Designing an antibody Fv against the charged helices of YciF

This site on YciF, a protein from Verrucomicrobiota, poses a problem of mixed charge. One helix presents lysines, its neighbour is rich in glutamates, and little hydrophobic surface lies between them. These groups are well solvated, so a binder must compensate for the water it displaces.

The target sequence, possibly one domain of the protein, was: MKLDTLQKLYTEELRDLYNAENQLLKALPKMAKAASSEELKNAFEKHLEQTKGHVERLEQVFEELGETRRVRHAVL

The starting Fv was: VH: EVQLQESGPGLVKPGGSLSLSCAASGFTFSDFYMSWVRQTPERGLEWVAYIKPDGTVSYAPSTVKGRFTVSRDNAKNTLYLQMNSLTSEDTAVYYCAASEKYGVPANSYWGQGTLVTVSS VL: DIQMTQSPASLSASVGDRVTITCRASENDNSYRAWYQQKPGKSPKLLVYNDDDLEEGVPSRFSGSGSGTDFSLTISSLQPEDFATYYCQHLTVRRQTFGSGTKLEIK

Predicted starting complex, target first:
């Protein structure tokens, strides 16, 4: 398996995860608003803050993959 | 009652500096993202920056980076904006705005705005 | 960078009309969408957040809709107090971008 094929598979898995995390970003505020208890509302709100962090880190990884692809071509 | 109040209006010559503050009350300041947004008739609303409760800042990418610094003092419930190397393009009404840390990042509370004029 | 196109730039309408204002993003990034109202001499007021959720105290004649690259604000029966400029906002966890605004004038 070529290195660029492995990177494509890895990148596609990250894009799937990114899409899933963004769907959760949009769903969690609606769940918190609909929550019947303050404890449940707080749990959704904490999960939302964690999900924001996951999205930030994934965006940083995508930026690094762009730079990694330029460097990897030079190495091969 | 939630209140956000920017410091009074400022007049500065090109190349000068100005510090703005925003005093906050009626909510737990340390639980909120705070933002600076500016406005002119020509450009409308323009996001400048936001700052997380922990002090981490994100700046708009093109016009303010390197010249503006945002900070907050959670003990004093105050948001700050330091503006350096000002040009006429920085003339605007400056708003502070607030968004709950655990909510959707949209600004639920706004100050009344303060005019910054950069002219000779 | 995301390019935001808000349209129309201005429009005139009568009390009771249904009005729709649109925003288009240059790509679909699954971001949050928000809408703000601003009356002359006043600060912006949040109307809609997370695409279609109404802020507390906002009249039910306002609604947000859309997905992907397109989203809109609709006023189902225009009232005299709805004379204002309206701004869309595209939000990610790292960036915020406002649309250019739509000035709504009541005939």
């Amino acid at each position: 398996m070529k290195l660029d094929t492995l990177q494509k598979l890895y990148t596609e898995e990250l894009r799937d995860l990114y899409n899933a995390e963004n769907q959760l970003l949009k769903a969690l505020p609606k769940m918190a608003k609909a929550a019947s208890s303050e404890e449940l509302k707080n749990a959704f709100e904490k999960h939302l803050e964690q999900t924001k962090g996951h999205v930030e880190r994934l965006e940083q990884v995508f930026e690094e993959l762009g730079e990694t692809r330029r460097v990897r071509h030079a190495v091969l | 009652e939630v209140q956000l109040q920017e410091s009074g209006p400022g007049l500065v010559k090109p190349g000068g500096s100005l510090s703005l503050s925003c005093a906050a009350s009626g909510f737990t300041f340390s639980d909120f993202y705070m933002s600076w947004v500016r406005q002119t008739p020509e450009r409308g609303l323009e996001w400048v920056a936001y700052i997380k409760p922990d002090g981490t800042v994100s700046y708009a990418p093109s016009t303010v980076k390197g010249r503006f610094t945002v900070s907050r003092d959670n003990a004093k419930n105050t948001l700050y904006l330091q503006m350096n190397s000002l040009t006429s393009e920085d003339t605007a009404v400056y708003y502070c705005a607030a968004s709950e840390k655990y909510g959707v990042p949209a600004n639920s509370y706004w100050g009344q705005g303060t005019l910054v004029t950069v002219s000779s | 960078d995301i390019q935001m196109t808000q349209s129309p730039a201005s429009l005139s309408a009568s009390v009771g009309d249904r009005v729709t204002i649109t925003c288009r993003a240059s790509e679909n990034d699954n971001s949050y969408r928000a809408w703000y109202q601003q009356k002359p001499g006043k600060s912006p007021k949040l109307l809609v957040y997370n695409d279609d959720d109404l802020e507390e105290g906002v009249p039910s004649r306002f609604s947000g809709s859309g997905s992907g690259t397109d989203f809109s604000l609709t006023i189902s029966s225009l009232q005299p107090e709805d004379f204002a400029t309206y701004y869309c906002q595209h939000l990610t966890v790292r960036r915020q971008t406002f649309g250019s605004g739509t000035k709504l004038e009541i005939k």

All structures and outcomes here were predicted by computation, and none was measured. Numbering is sequential along each chain rather than by an antibody scheme. Binder residues are marked heavy or light, and all others belong to the target.

In the starting model, light Asp51, Asp52 and Asp53 paired with target Lys26 and Lys30, while light Tyr32 lay against target Leu25 and Lys26. On the acidic helix, heavy Lys52 met target Glu56, and light Arg94 met target Glu59 and Glu63. Each design was made from, and compared with, the best one so far, called the reference.

Design 1. Heavy S58I/G103S was predicted to be better and became the reference. In CDR-H2, heavy Ile58 just reached target Glu56, where serine had made no stable contact. In CDR-H3, heavy Ser103 gave up the glycine's faint contacts with target Leu48 and Lys52. Light Val93 and Arg94 gained backbone hydrogen bonds to target Glu59, although the salt bridge to that residue and some packing on target Lys52 were lost. The benefit may have come from this reseating, but neither mutation could be credited alone.

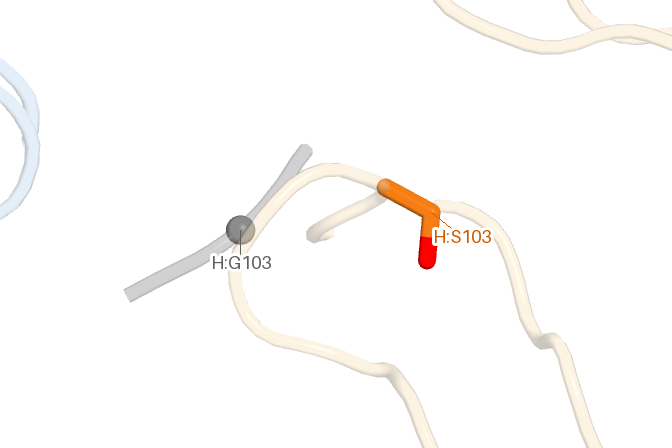
Heavy G103S, with the old binder laid onto the new pose and no target residue near enough to draw; close-ups show old side chains in gray, new ones in orange and target residues in blue. Here and below, any dashes link polar atoms that lie close in one sampled model; the text counts only contacts that most of the models share.

Design 2. Against the target, the light S31E/D52E variant was predicted to perform far worse than the reference. Light Ser31 in CDR-L1 had made a backbone hydrogen bond to target Lys26, and light Asp52 in CDR-L2 a salt bridge to target Lys30. The variant could not be placed reliably. Since the charges suited the lysines, the longer side chains may have been the difficulty.

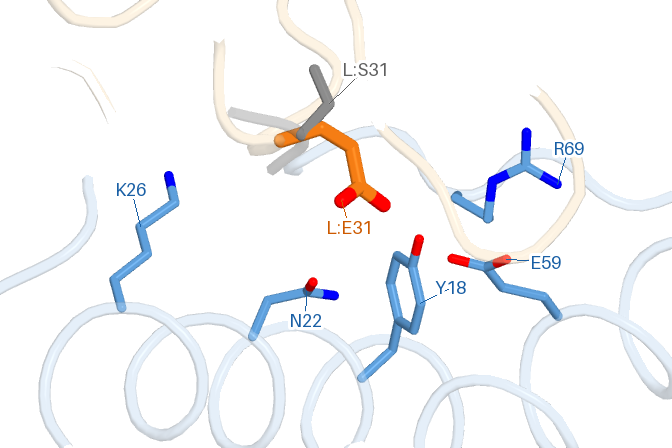
Light S31E, laid onto the earlier pose, with target Tyr18, Asn22 and Lys26.

Design 3. Should light N30Y/D51Y be made, the prediction ran, recognition of the target would deteriorate. Light Asn30 had only grazed the surface, whereas the tyrosine lay against target Arg15, Tyr18 and Asn19 and made a backbone hydrogen bond to Asn22. However, target Lys26 lost its salt bridge with light Asp51 and its hydrogen bond with light Ser31. The added packing apparently did not repay those losses.

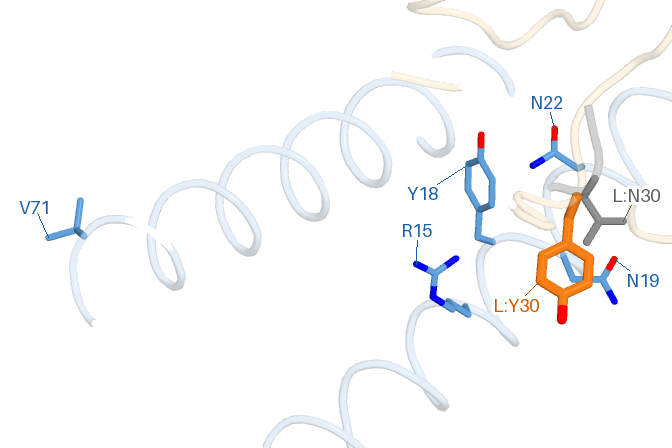
Light N30Y with target Arg15, Tyr18, Asn19 and Asn22.

Design 4. Relative to the reference, light V93K/R95H seemed to strongly disfavor the modelled complex. In CDR-L3, light Val93 had rested on target Val55 and Glu56, and light Arg95 had paired with target Glu63. No dependable pose emerged. The lysine plausibly brought charge to a hydrophobic contact near target Lys52, while a mostly neutral histidine would replace the salt bridge poorly.

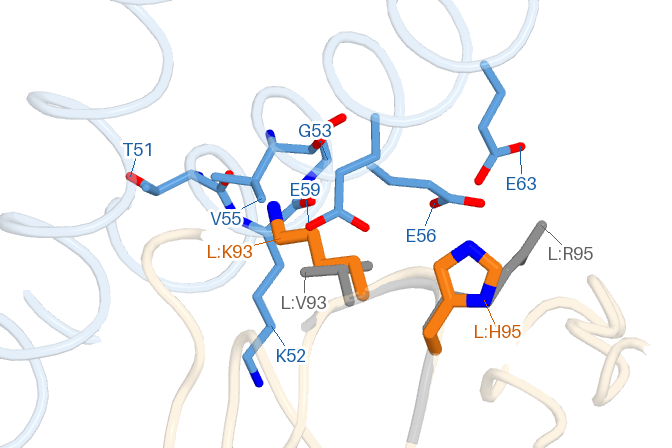
Light V93K/R95H, laid onto the earlier pose, with target Lys52, Val55, Glu56 and Glu63.

Design 5. With heavy K101Y/Y102E introduced, predicted affinity fell sharply. In CDR-H3, heavy Lys101 had made a backbone hydrogen bond to target Lys52, and heavy Tyr102 had leaned on target Glu45. The new contacts were uncertain, but removing a positive charge and adding a negative one near target Glu45 and Glu49 could have caused repulsion.

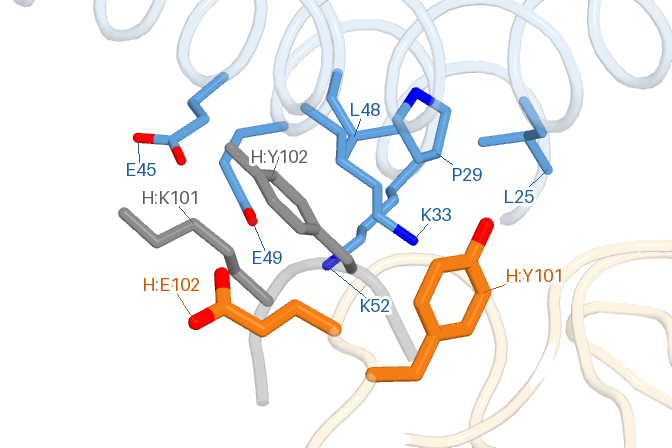
Heavy K101Y/Y102E with target Glu45, Glu49 and Lys52.

Design 6. For light Y49L/R95G, the computed call was far worse. Light Tyr49, a framework residue, had hydrogen-bonded to target Lys33, and light Arg95 had paired with target Glu63. The variant's orientation was unresolved. Neither new side chain could supply those polar interactions, and glycine may also have loosened CDR-L3.

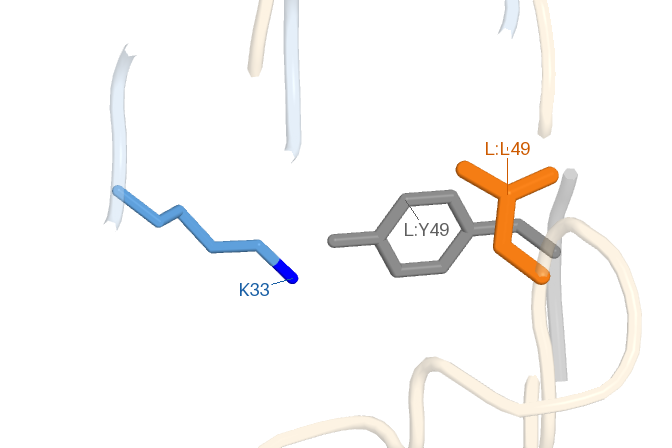
Light Y49L, laid onto the earlier pose, with target Lys33.

Design 7. Were light N30S/D53W made, recognition was expected to deteriorate greatly. Light Asn30 had brushed target Asn19, Asn22 and Lys26, while light Asp53 had formed a salt bridge with target Lys30. Exchanging that carboxylate for a bulky indole seemed the likelier cause, though the mutations were not separated and no trustworthy structure resulted.

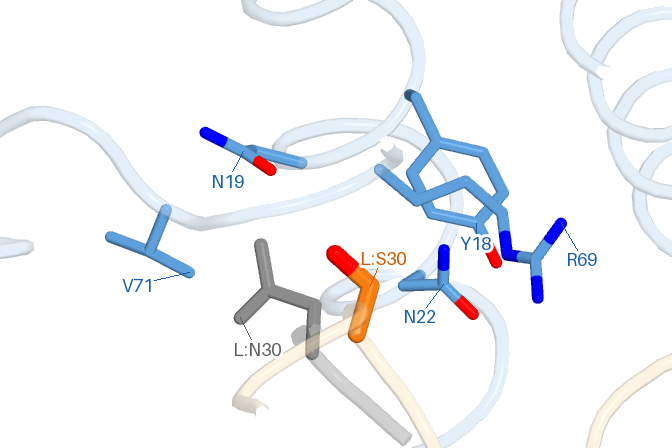
Light N30S, laid onto the earlier pose, with target Tyr18, Asn19 and Asn22.

Design 8. Relative to the reference, light D29R/S31R was predicted to disfavor complex formation. Light Asp29 had lightly touched target Tyr18, and light Ser31 had hydrogen-bonded to target Lys26. Neither arginine could be located with confidence. A more positive CDR-L1 may have repelled the lysine, although the earlier loss with glutamate at light 31 suggested that size could matter too.

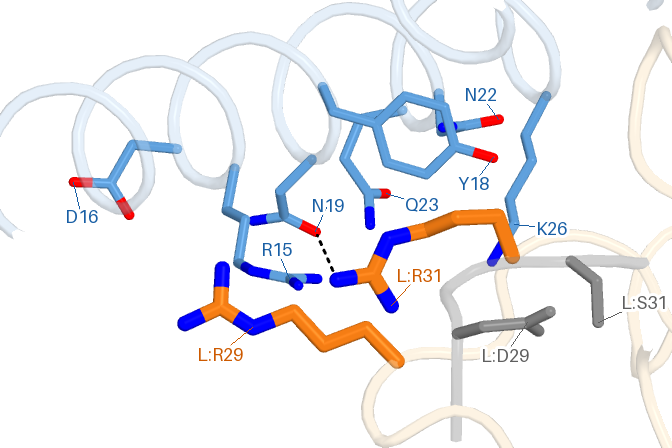
Light D29R/S31R with target Arg15, Tyr18, Asn22 and Lys26.

Design 9. With heavy Y102W/light N28W introduced, computed affinity fell. Heavy Trp102 kept the tyrosine's contact with target Glu45 and added Pro29. Light Trp28 reached target His73, where asparagine had lacked a regular partner, and heavy Val104 settled against target Leu25. These added contacts did not explain the decline.

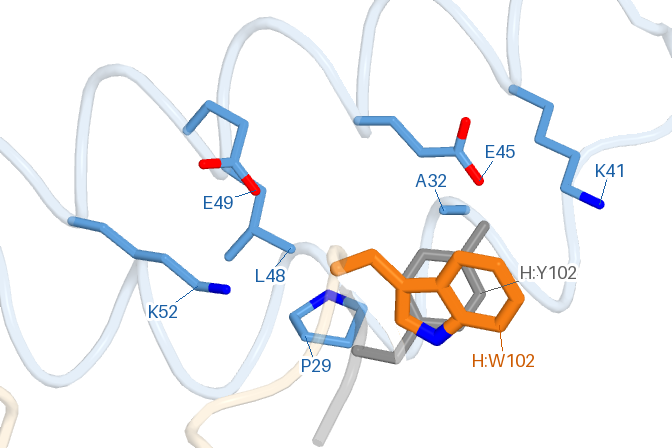
Heavy Y102W with target Pro29, Glu45 and Leu48.

Design 10. For heavy K101D/light Y49H, the predicted call was worse. Heavy Asp101 only skimmed target Lys52, and the backbone hydrogen bond to that residue passed to heavy Tyr102. Light His49 lost the tyrosine's bond to target Lys33. That loss, or an added acid near the target's glutamates, could account for the result.

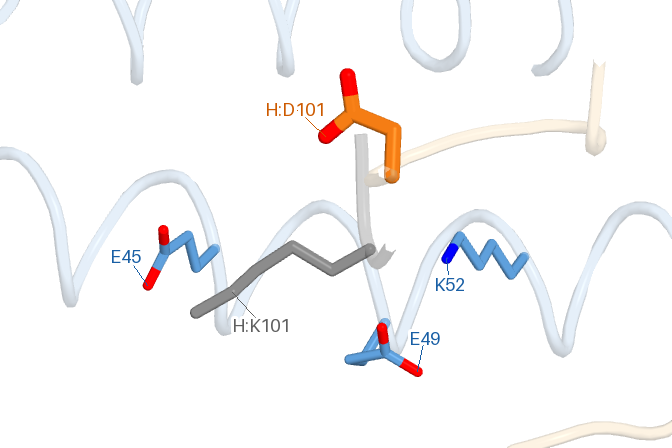
Heavy K101D with target Glu45, Glu49 and Lys52.

Design 11. Against the target, the light D53Q/R94E variant performed far worse than the reference in the prediction. Light Asp53 had paired with target Lys30. Light Arg94 had stretched across target Glu56, Glu59 and Gln60 to a salt bridge with Glu63. No convincing arrangement was found, probably because one ion pair was removed and another turned repulsive.

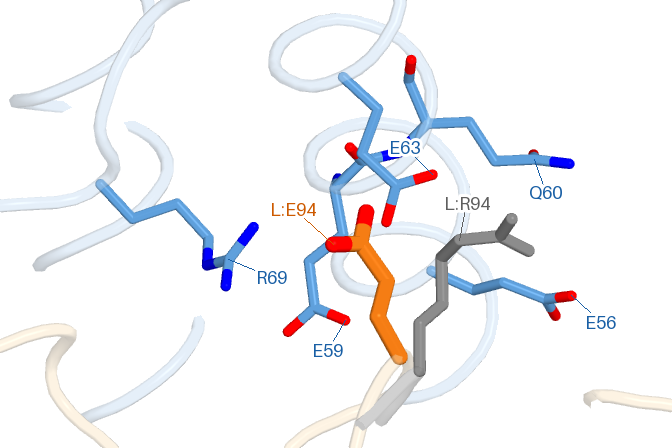
Light R94E, laid onto the earlier pose, with target Glu56, Glu59, Gln60 and Glu63.

Design 12. Should heavy K101V/light Y32W be made, recognition was predicted to deteriorate severely. In the reference, heavy Lys101 made its backbone hydrogen bond to target Lys52, and light Tyr32 covered target Lys26. The variant had no well-defined binding mode. The indole may have been too large, or the branched valine may have altered CDR-H3.

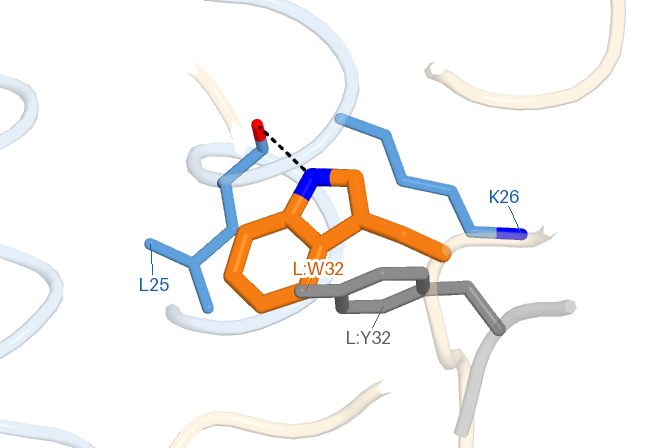
Light Y32W with target Leu25 and Lys26.

Design 13. Relative to the reference, heavy K101R/light N30F seemed to strongly disfavor the computed complex. Arginine preserved the charge of heavy Lys101 beside target Lys52, while phenylalanine replaced a small amide near target Asn19, Asn22 and Lys26. Without a reliable pose the cause stayed open. Every substitution at either position had fared badly, but always alongside another mutation.

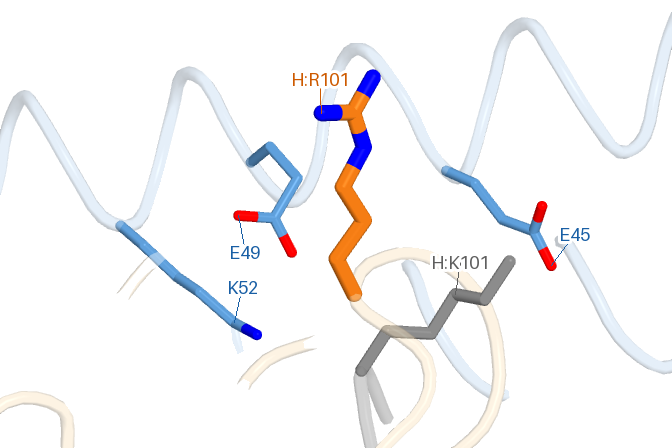
Heavy K101R with target Glu45, Glu49 and Lys52.

Design 14. With heavy Y102A/light V93M introduced, predicted affinity rose, and this design became the reference. Light Met93 kept valine's contacts with target Val55, Glu56 and Glu59 and also reached Lys52. Long but uncharged, methionine may have suited this patch in a way that lysine could not. Heavy Ala102 gave up packing against target Glu45 for glancing contacts with Pro29, Leu48 and Lys52. Elsewhere, packing was gained at target Tyr18, Glu56 and Glu63, while target Lys26 lost hydrogen bonds with light Ser31 and Asn50. Either mutation could have driven the gain.

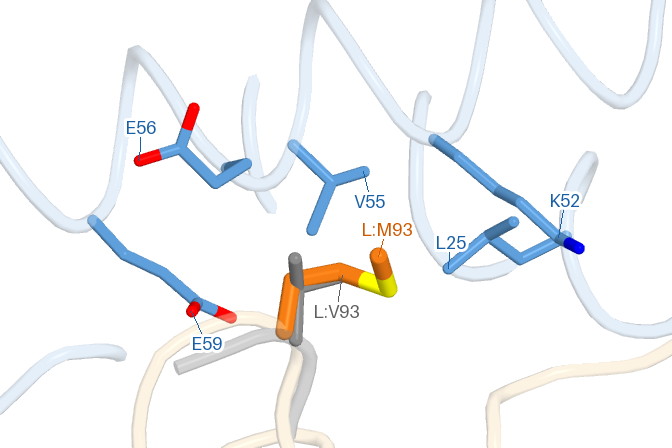
Light V93M with target Lys52, Val55, Glu56 and Glu59.

Design 15. For heavy P53K/light Y32F, the computed call was better, and both mutations were carried forward. Heavy Pro53 in CDR-H2 had made no lasting contact, whereas the lysine lay against target Glu49 and formed a salt bridge with it. Light Phe32 kept the ring against target Leu25 and Lys26 but lost the hydrogen bonds that tyrosine had made to target Asn22 in the preceding reference. The new ion pair was a plausible, though unisolated, source of the gain, and the hydroxyl appeared dispensable.

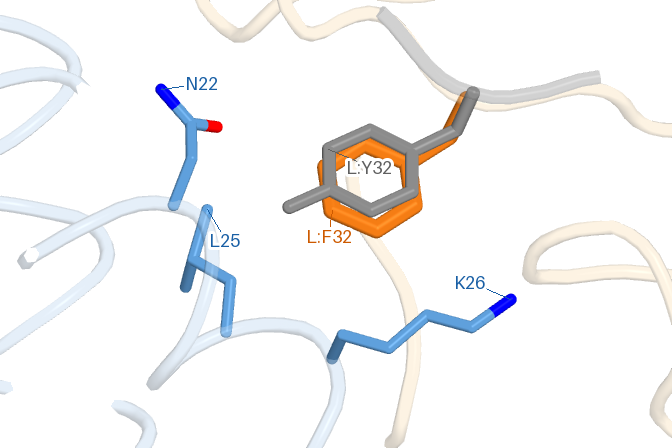
Light Y32F with target Asn22, Leu25 and Lys26.

Design 16. Against the target, the heavy Y33N/light N28Q variant was predicted to perform worse than the reference. Heavy Tyr33 in CDR-H1 had packed against and hydrogen-bonded to target Glu49. Light Asn28 had by now come to rest on target Val71, with a hydrogen bond between their backbones. Neither replacement held a contact, and heavy Lys53 lost its salt bridge, suggesting that the tyrosine had helped position target Glu49. A restored bond from light Ser31 to target Lys26 evidently did not compensate.

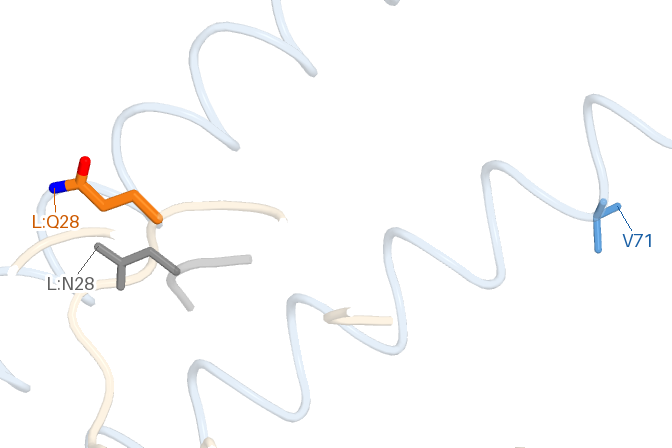
Light N28Q with target Val71.

Design 17. Were light N28E/R94K made, recognition was expected to deteriorate greatly. Light Glu28 scarcely reached target Val71 and lost the backbone pairing. Light Lys94 still lay along target Glu56 and Glu59 and hydrogen-bonded to Gln60, but lacked arginine's salt bridges to Glu56 and Glu63. The reach and breadth of the guanidinium group may therefore have mattered beyond its charge, although either mutation could have contributed.

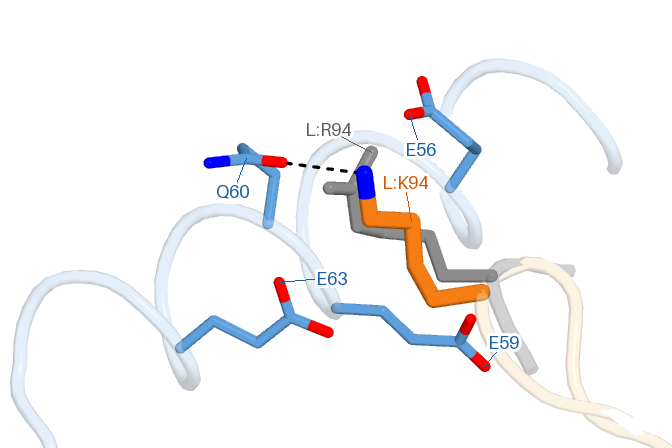
Light R94K with target Glu56, Glu59, Gln60 and Glu63.

Design 15 was the best overall and was predicted to be far better than the start, with a confidently modelled interface. It carried heavy P53K/S58I/Y102A/G103S and light Y32F/V93M.

Its sequence was: VH: EVQLQESGPGLVKPGGSLSLSCAASGFTFSDFYMSWVRQTPERGLEWVAYIKKDGTVIYAPSTVKGRFTVSRDNAKNTLYLQMNSLTSEDTAVYYCAASEKASVPANSYWGQGTLVTVSS VL: DIQMTQSPASLSASVGDRVTITCRASENDNSFRAWYQQKPGKSPKLLVYNDDDLEEGVPSRFSGSGSGTDFSLTISSLQPEDFATYYCQHLTMRRQTFGSGTKLEIK

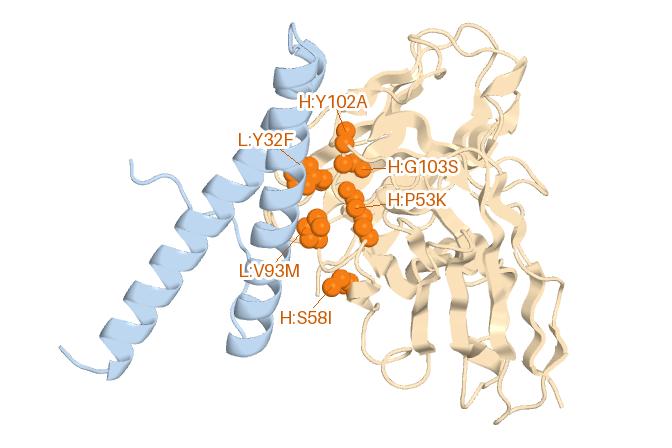
The final complex, with the target in pale blue, the binder in pale orange and side chains that differ from the start as orange spheres.

The predictions favored a binder that answered each helix with the opposite charge. Target Lys26 and Lys30 were best met by short acids at light 51 to 53. On the acidic helix, heavy Lys53 and Tyr33 engaged target Glu49, heavy Lys52 engaged target Glu56, and light Arg94 and Arg95 between them paired with target Glu56 and Glu63.

Between these charges, the predictions favored nonpolar side chains of moderate size: light Phe32 on target Leu25 and Lys26, light Met93 around target Val55, and heavy Ile58 against target Glu56. At the edge they favored small polar residues, with light Asn28 on target Val71 and light Asn30 by target Asn19. CDR-H3 accepted alanine at heavy 102 and supplied none of the main final contacts.

Because all mutations came in pairs, preferences at single positions remained inferences. With that caution, the predictions argued against removing or reshaping the salt-bridging side chains, putting charge at light 93, making CDR-H3 more acidic, or adding bulky residues to CDR-L1.